Student: The target is a barstar (barnase inhibitor) domain-containing protein from a Bryobacterales bacterium.

Its sequence is: MSLSPEQILSRLDDPGTPVVWLDPSLPQELWDELPALAAQLGYHVIDLGRSGPIFDLSSLLQAFGRLLRSSPFFDHSLPSLRDCLLAAEPDTPRGLLILFPEPDPLRQSDEAAFEEFIEVLETVDEIRRREGRPGLKAIVRD

The starting minibinder is: SLDEDEEVVFEDGKVMSVDEIKRYAMQKKKQGPKFEGLEEEKEKLYKEVEEKLSKVESLSELVELFKMVEEGWDELERKYKELQNQ

This is the structural model for those sequences.
């Protein structure tokens, strides 16, 4: 009855679905299988779960700063994050996958920043695909 | 004194800056549930958190503060669930 990791990841194949939303009741054990399986399927995985708590815009951007450490242009703003994600050229065939297992603290403290972040992800995916590049996908457990 | 940009690596491998830990410690007071019936317990926890935060001088003290916030919050939530089941 419950979803498998493979079924979750298969939802990313729909070009109309840049962000997949999962129920917070999803077991942590199932979530923990996603990074490795996604990498095996050809995604470059950016796992926000490897950061400490993300509870405001600054903590979100600091998490990305640590995960995008090789990007010298990142100035810890949402416009800069968008530009970095647009410029990224992973050698993986399916493009970028962002995993956001605990978005609730950010959404509750700064809903506007959370919505802007989601819009950045959707915009990046759209632009990359229009250019004929692998897109950007996200899985958010909220 | 601590550098706000200095980073702490926790036992589970997660990373937070000094700035993030300090802001996190106070954010749960602001954004968390009211815990109706436990207002005094919540206030007592956060008076202690505020006092310790004003005196932090080392990374180990900051890690201990982070743990105190996490553990105190878990205890409030446990007690609140008990009140709701009565």
């Amino acid at each position: 009855m419950s979803l498998s990791p493979e079924q979750i990841l298969s939802r990313l194949d729909d070009p109309g679905t840049p962000v997949v939303w999962l129920d917070p009741s999803l077991p942590q054990e199932l979530w923990d299988e996603l990074p490795a399986l996604a990498a095996q399927l050809g995604y470059h995985v950016i796992d926000l779960g490897r950061s400490g708590p993300i509870f405001d815009l600054s903590s979100l951007l600091q998490a990305f700063g640590r995960l995008l450490r090789s990007s010298p242009f990142f100035d810890h703003s949402l416009p800069s994050l968008r530009d970095c994600l647009l410029a990224a050229e992973p050698d993986t065939p399916r493009g970028l996958l962002i995993l956001f297992p605990e978005p609730d603290p950010l959404r509750q403290s700064d809903e506007a920043a959370f919505e802007e972040f989601i819009e950045v992800l959707e915009t990046v995916d759209e632009i990359r695909r229009r250019e004929g590049r692998p897109g950007l996908k996200a899985i958010v457990r909220d | 004194s601590l550098d706000e940009d200095e980073e702490v690596v926790f036992e589970d491998g997660k990373v937070m800056s000094v700035d993030e830990i300090k802001r996190y410690a106070m954010q749960k007071k602001k954004q968390g549930p009211k815990f109706e019936g436990l207002e005094e317990e919540k206030e007592k926890l956060y008076k202690e958190v505020e006092e310790k935060l004003s005196k932090v001088e080392s990374l180990s003290e900051l890690v201990e503060l982070f743990k105190m916030v996490e553990e105190g919050w878990d205890e409030l939530e446990r007690k609140y669930k008990e009140l709701q089941n009565q």

All structures and outcomes here are computed predictions, untested by experiment.

The first candidate changes binder valine 15 to alanine, glutamate 20 to arginine and phenylalanine 66 to leucine. Val15 hydrogen-bonds through its backbone to target Gly52 and Arg66, Glu20 forms a salt bridge with that arginine, and Phe66 rests on target Pro53. Does this undermine what the design does well?

Tutor: Yes, it is predicted to do far worse, with no reliable placement on the target. Putting a positive charge opposite target Arg66 is a likely cause, though the three changes cannot be separated.

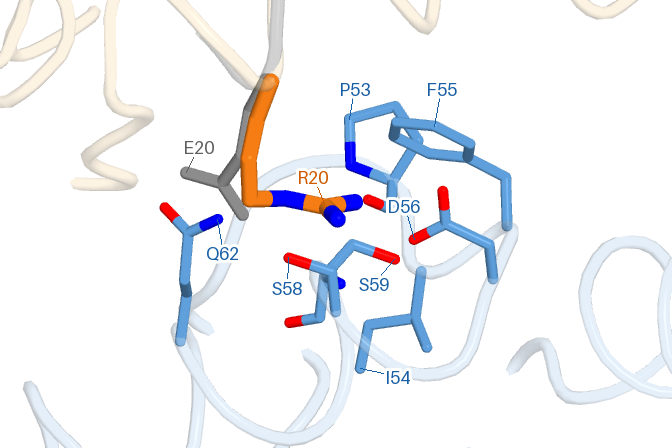
Glutamate 20 to arginine, overlaid on the earlier pose, with the old side chain gray, the new one orange and target residues, including Phe55 and Gln62, blue. Only one of the repeated predictions is pictured each time, with dashes for its possible hydrogen bonds; only those that persist from model to model count as bonds in the text.

Student: Binder Glu20, in the first helix, lies against target Gln62 as well as pairing with Arg66. Would binding be better or worse after changing only glutamate 20 to lysine?

Tutor: Far worse, according to the prediction. No dependable complex emerges. Lysine presumably replaces an attraction to target Arg66 with repulsion.

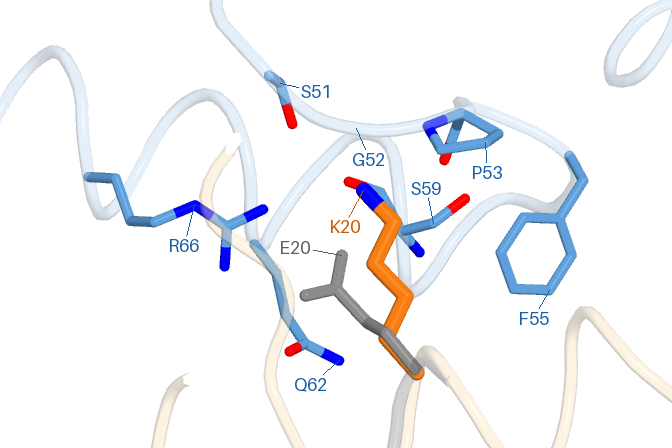
Glutamate 20 to lysine, overlaid on the earlier pose near target Gln62 and Arg66.

Student: Does changing that same salt-bridging glutamate 20 to asparagine, which is neutral, lose affinity?

Tutor: Yes, predicted affinity falls sharply, and the binder's position is again uncertain. Avoiding repulsion seems insufficient: this site probably needs glutamate's negative charge, its reach, or both.

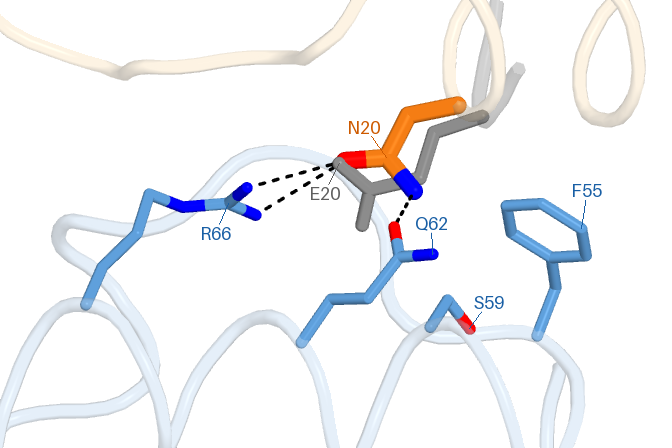
Glutamate 20 to asparagine, with target Ser59, Gln62 and Arg66.

Student: Binder Phe10, in the first strand, has no steady contact with the target. How does phenylalanine 10 to leucine compare with the starting design?

Tutor: It is predicted to outperform it by a wide margin and becomes the baseline. Leu10 only grazes target Gly52, and binder Glu7 loses its salt bridge to target Arg66. Binder Val15 now also pairs its backbone with target Arg50. A smaller side chain may let the strands settle better, but leucine's own contact hardly explains the gain.

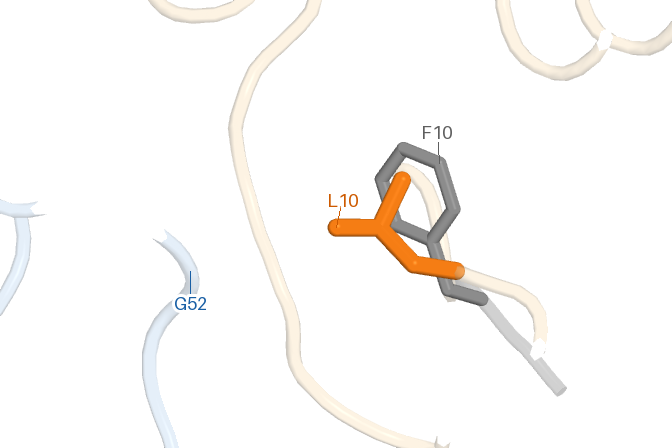
Phenylalanine 10 to leucine, beside target Gly52.

Student: Suppose I change binder valine 15 to isoleucine, glutamine 27 to phenylalanine, leucine 59 to isoleucine and glutamate 61 to glutamine. Val15 bonds to target Arg50, Gly52 and Arg66, while binder Gln27 lies on target Phe55. The other two make no lasting contact. What happens to binding?

Tutor: Predicted binding increases, and all four changes enter the baseline. Ile15 keeps valine's contacts, and positions 59 and 61 stay off the interface. Binder Phe27 touches target Ser109 as well as Phe55. Packing between aromatic rings could explain the gain, although that change is not isolated.

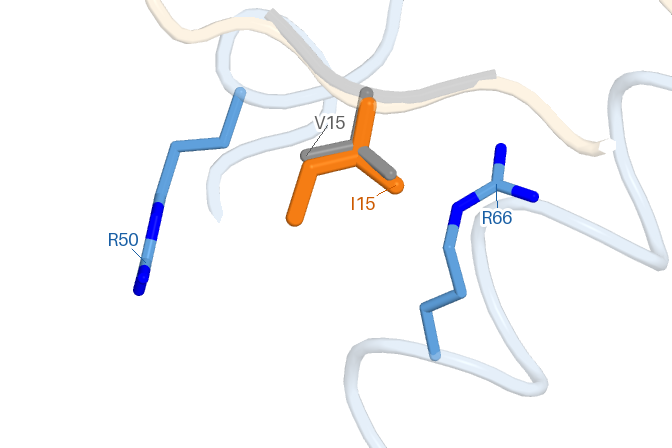
Valine 15 to isoleucine, with target Arg50 and Arg66.

Student: Next come binder leucine 10 to phenylalanine, lysine 14 to phenylalanine and glutamate 20 to aspartate. Leu10 brushes target Gly52, Lys14 lies along target Arg50, Ser51 and Gly52, and Glu20 meets target Ser59, Gln62 and Arg66. Does this undermine the baseline?

Tutor: Yes, severely, in the prediction. Phe14 keeps lysine's partners, but Phe10 has no steady contact. Asp20 retains the salt bridge while losing the other packing, perhaps because it is shorter. Hydrogen bonds from binder Ile15 to target Gly52 and from binder Ser17 to target Gln62 also disappear. Undoing the favorable Leu10 probably contributes.

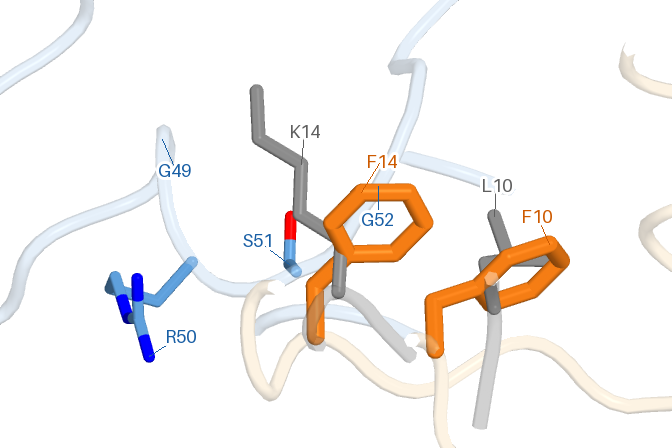
Lysine 14 to phenylalanine and leucine 10 to phenylalanine, with target Arg50, Ser51 and Gly52.

Student: Binder Glu7 now touches target Arg66 and pairs with Arg69. Binder Met16 sits on target Gly52 and Pro53, and binder Ser17 bonds to target Gln62. Is binding better or worse with glutamate 7 to tyrosine, methionine 16 to glutamine and serine 17 to tryptophan?

Tutor: It is expected to be much worse. There is no trustworthy arrangement to inspect, but a lost charge, a more polar group against the proline and a bulky ring replacing a small hydrogen-bonding group could each hurt.

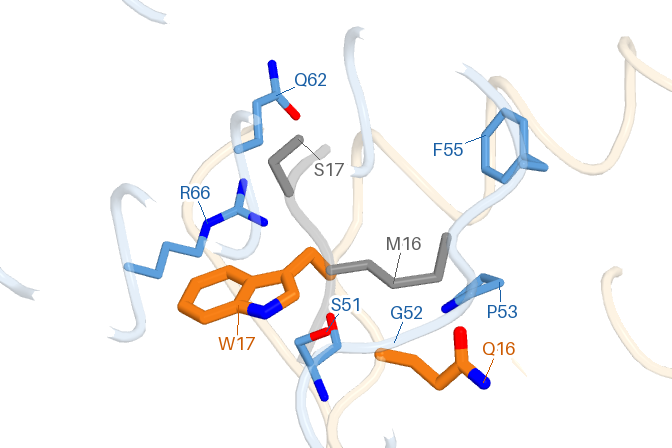
Methionine 16 to glutamine and serine 17 to tryptophan, with target Gly52, Pro53 and Gln62.

Student: Binder Arg23 lies on target Phe55, forms a salt bridge with Asp56 and hydrogen-bonds to Ser58. Binder Tyr24 covers target Pro53 and Phe55, and binder Phe66 shares that proline. Is affinity lost with arginine 23 to aspartate, tyrosine 24 to alanine and phenylalanine 66 to serine?

Tutor: Yes, the predicted loss is large, and no convincing pose remains. The changes probably strip the cover from a hydrophobic patch while setting a negative charge near target Asp56.

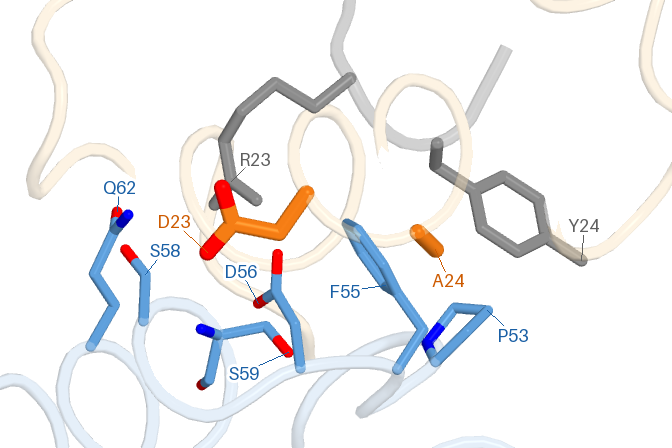
Arginine 23 to aspartate and tyrosine 24 to alanine, overlaid on the earlier pose near target Pro53, Phe55 and Asp56.

Student: Evaluate binder methionine 16 to tyrosine, phenylalanine 27 to tyrosine and phenylalanine 66 to leucine. Met16 and Phe66 both meet target Pro53, while Phe27 meets target Phe55 and Ser109.

Tutor: This candidate is predicted to fall far below the baseline and cannot be placed with confidence. The changes look fairly mild, which suggests that packing around the target's loop depends on shape as well as hydrophobicity. Which change matters most is unclear.

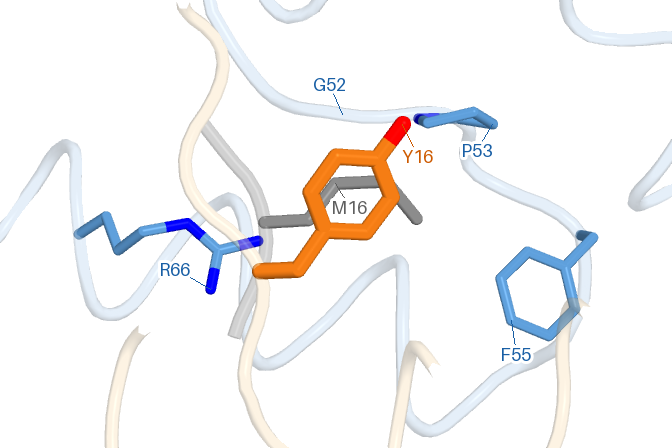
Methionine 16 to tyrosine, with target Gly52, Pro53 and Phe55.

Student: What happens with binder glutamate 20 to aspartate, arginine 23 to phenylalanine and phenylalanine 27 to tyrosine? The first two pair with target Arg66 and Asp56, respectively, and the third leans on target Phe55.

Tutor: Computed binding drops steeply, with no settled pose. One salt bridge becomes impossible and the other must rely on a shorter side chain, which may loosen the first helix's hold.

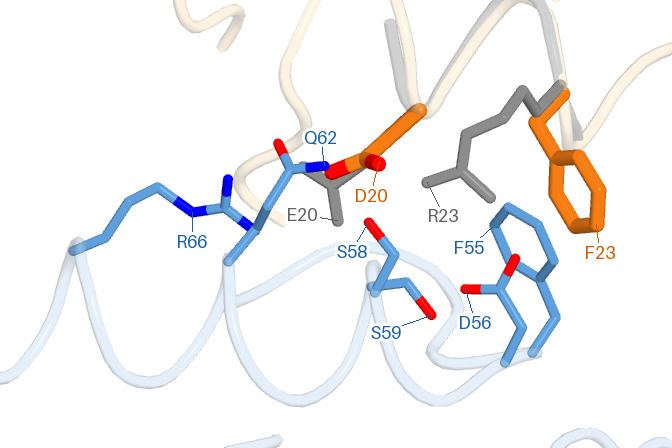
Arginine 23 to phenylalanine and glutamate 20 to aspartate, overlaid on the earlier pose near target Phe55, Asp56 and Arg66.

Student: Binder Lys14, in the second strand, runs along target Arg50 through Gly52. Does lysine 14 to arginine undermine that fit?

Tutor: Yes, the prediction is worse. Arg14 touches the same residues, but binder Ile15 loses its backbone bonds to target Arg50 and Gly52, and binder Glu7 comes away from target Arg66. The charge is unchanged, so arginine's broader tip may be nudging the strand out of alignment.

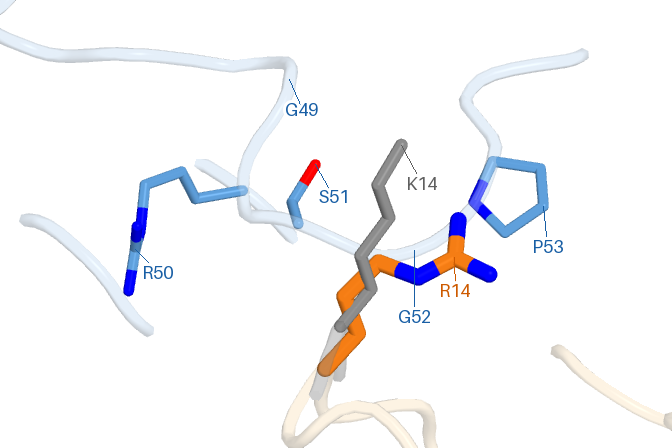
Lysine 14 to arginine, with target Arg50, Ser51 and Gly52.

Student: On that strand, Gly13 just reaches target Arg50, while binder Lys14 and Ile15 lie along the same target loop. Would binding be better or worse after glycine 13 to tryptophan, lysine 14 to glutamine and isoleucine 15 to histidine?

Tutor: Far worse, as modelled, and without a credible docking position. Glycine permits unusual backbone angles and isoleucine favors strands, so replacing them may distort the edge that pairs with the target.

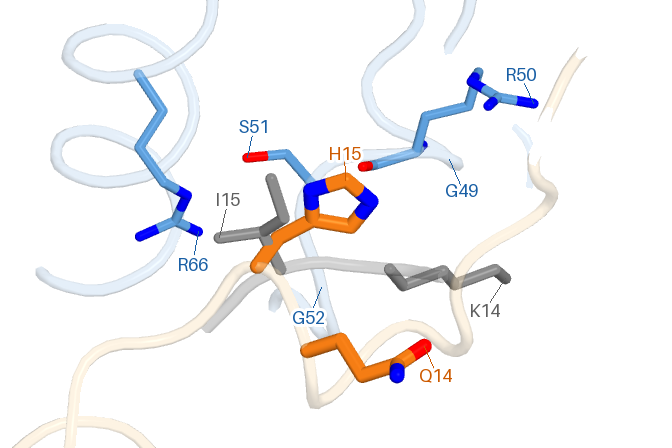
Isoleucine 15 to histidine and lysine 14 to glutamine, with target Arg50, Gly52 and Arg66.

Student: Take binder aspartate 19 to glutamate, glutamate 20 to serine, tyrosine 24 to tryptophan and phenylalanine 66 to tryptophan. Asp19 hydrogen-bonds to target Gln62, Glu20 pairs with target Arg66, and both rings touch target Pro53. Does this candidate lose affinity?

Tutor: Yes, a great deal of predicted affinity. Ser20 bonds to target Gln62 but cannot form the salt bridge, and Glu19 scarcely meets that glutamine. Trp24 keeps tyrosine's partners, Trp66 loses steady contact, and the strand slips from target Arg50. The missing Glu20 is a likely contributor, given the single changes there.

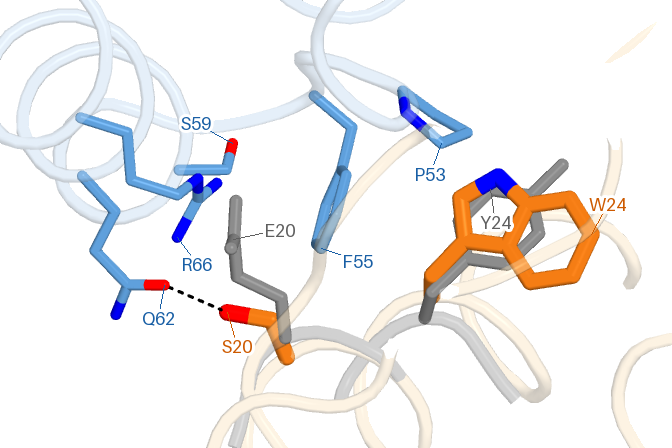
Glutamate 20 to serine and tyrosine 24 to tryptophan, with target Pro53, Phe55, Gln62 and Arg66.

Student: How do binder glutamate 7 to aspartate, isoleucine 15 to serine and phenylalanine 27 to asparagine compare with the baseline? Glu7 pairs with target Arg69, Ile15 rests on target Arg66, and Phe27 spans target Phe55 and Ser109.

Tutor: Together they are expected to underperform it. Asp7 pairs with target Arg66 instead. Ser15 keeps the backbone bonds and adds one to target Ser51, but stops packing against Arg66. Binder Asn27 reaches only target Phe55. The reduced packing may outweigh the extra bond.

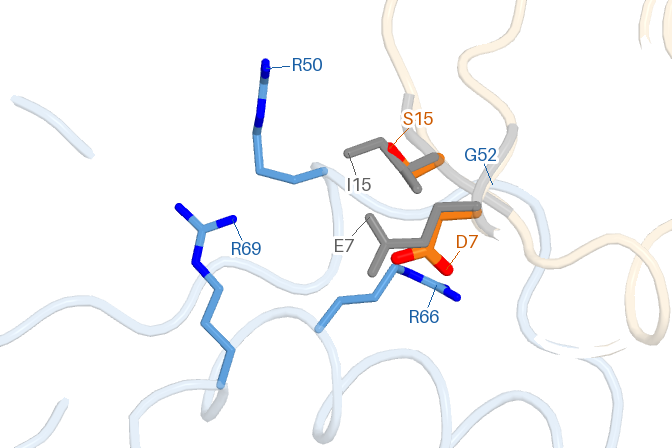
Isoleucine 15 to serine and glutamate 7 to aspartate, with target Arg50, Arg66 and Arg69.

Student: Binder Asp19 bonds to target Gln62. What happens if I change aspartate 19 to lysine alone?

Tutor: Predicted binding decreases. Lys19 finds no steady partner, and binder Ser17, Glu20 and Arg23 lose contacts with target Gln62, Ser59 and Ser58, respectively. Aspartate seems to help organize this polar network.

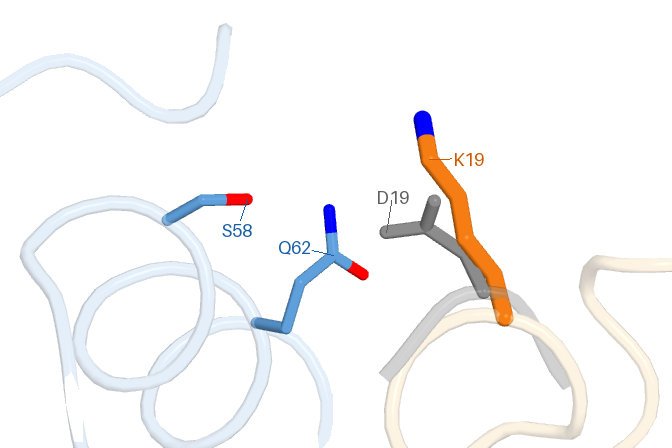
Aspartate 19 to lysine, with target Ser58 and Gln62.

Student: Consider binder isoleucine 15 to valine, glycine 32 to alanine and phenylalanine 35 to leucine. Ile15 bonds to target Arg50, Gly52 and Arg66, while the other two, in the first helix and a loop, have no regular target contact. Does this undermine the baseline?

Tutor: No, it is predicted to build on it, and all three changes are kept. Val15 makes the same contacts, and Ala32 and Leu35 remain off the interface, so contacts do not explain the gain. Alanine may steady the helix.

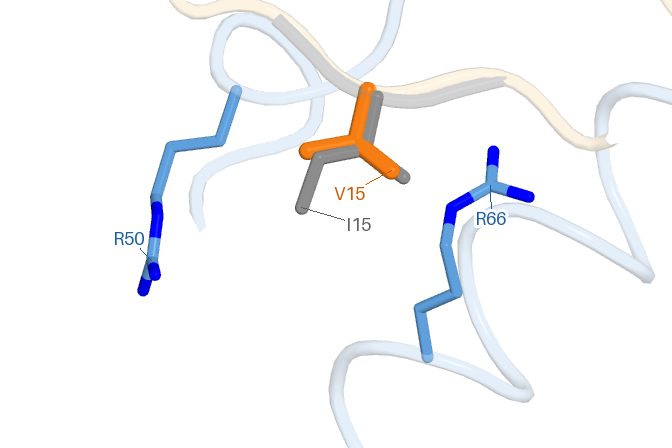
Isoleucine 15 to valine, with target Arg50 and Arg66.

Student: Which design is best overall?

Tutor: That last candidate, which is predicted to be far better than the start and has a confidently modelled interface. It carries Leu10, Phe27, Ala32, Leu35, Ile59 and Gln61, with Val15 restored.

Its sequence is: SLDEDEEVVLEDGKVMSVDEIKRYAMFKKKQAPKLEGLEEEKEKLYKEVEEKLSKVESISQLVELFKMVEEGWDELERKYKELQNQ

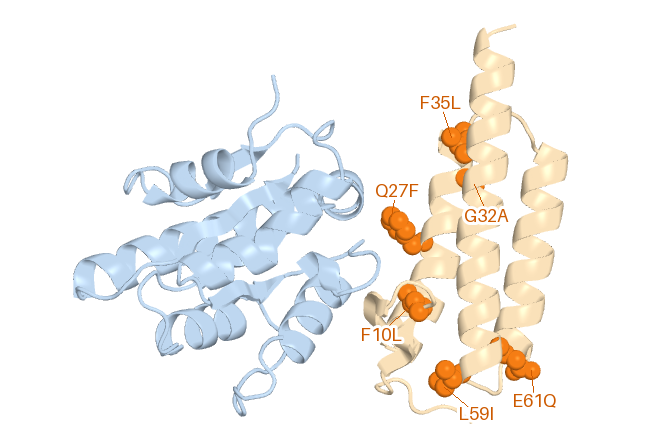
The final complex, with the target pale blue, the binder pale orange and side chains that differ from the start as orange spheres.

Student: What does this target want from a binder?

Tutor: The predictions favor a strand whose backbone pairs with target Arg50 and Gly52, with valine or isoleucine at binder position 15, lysine at 14 and leucine nearby at 10. They favor hydrophobic cover for target Pro53 and Phe55, supplied by binder Met16, Tyr24, Phe27 and Phe66, though that evidence comes from combined changes.

Among polar contacts, the clearest preference is for binder Glu20 opposite target Arg66. Around it, binder Ser17 and Asp19 bond to target Gln62, binder Arg23 pairs with target Asp56, and binder Glu7 with target Arg69. The predictions argue against replacing Glu20, putting a positive charge at 19, enlarging Lys14, or reshaping several hydrophobic contacts at once.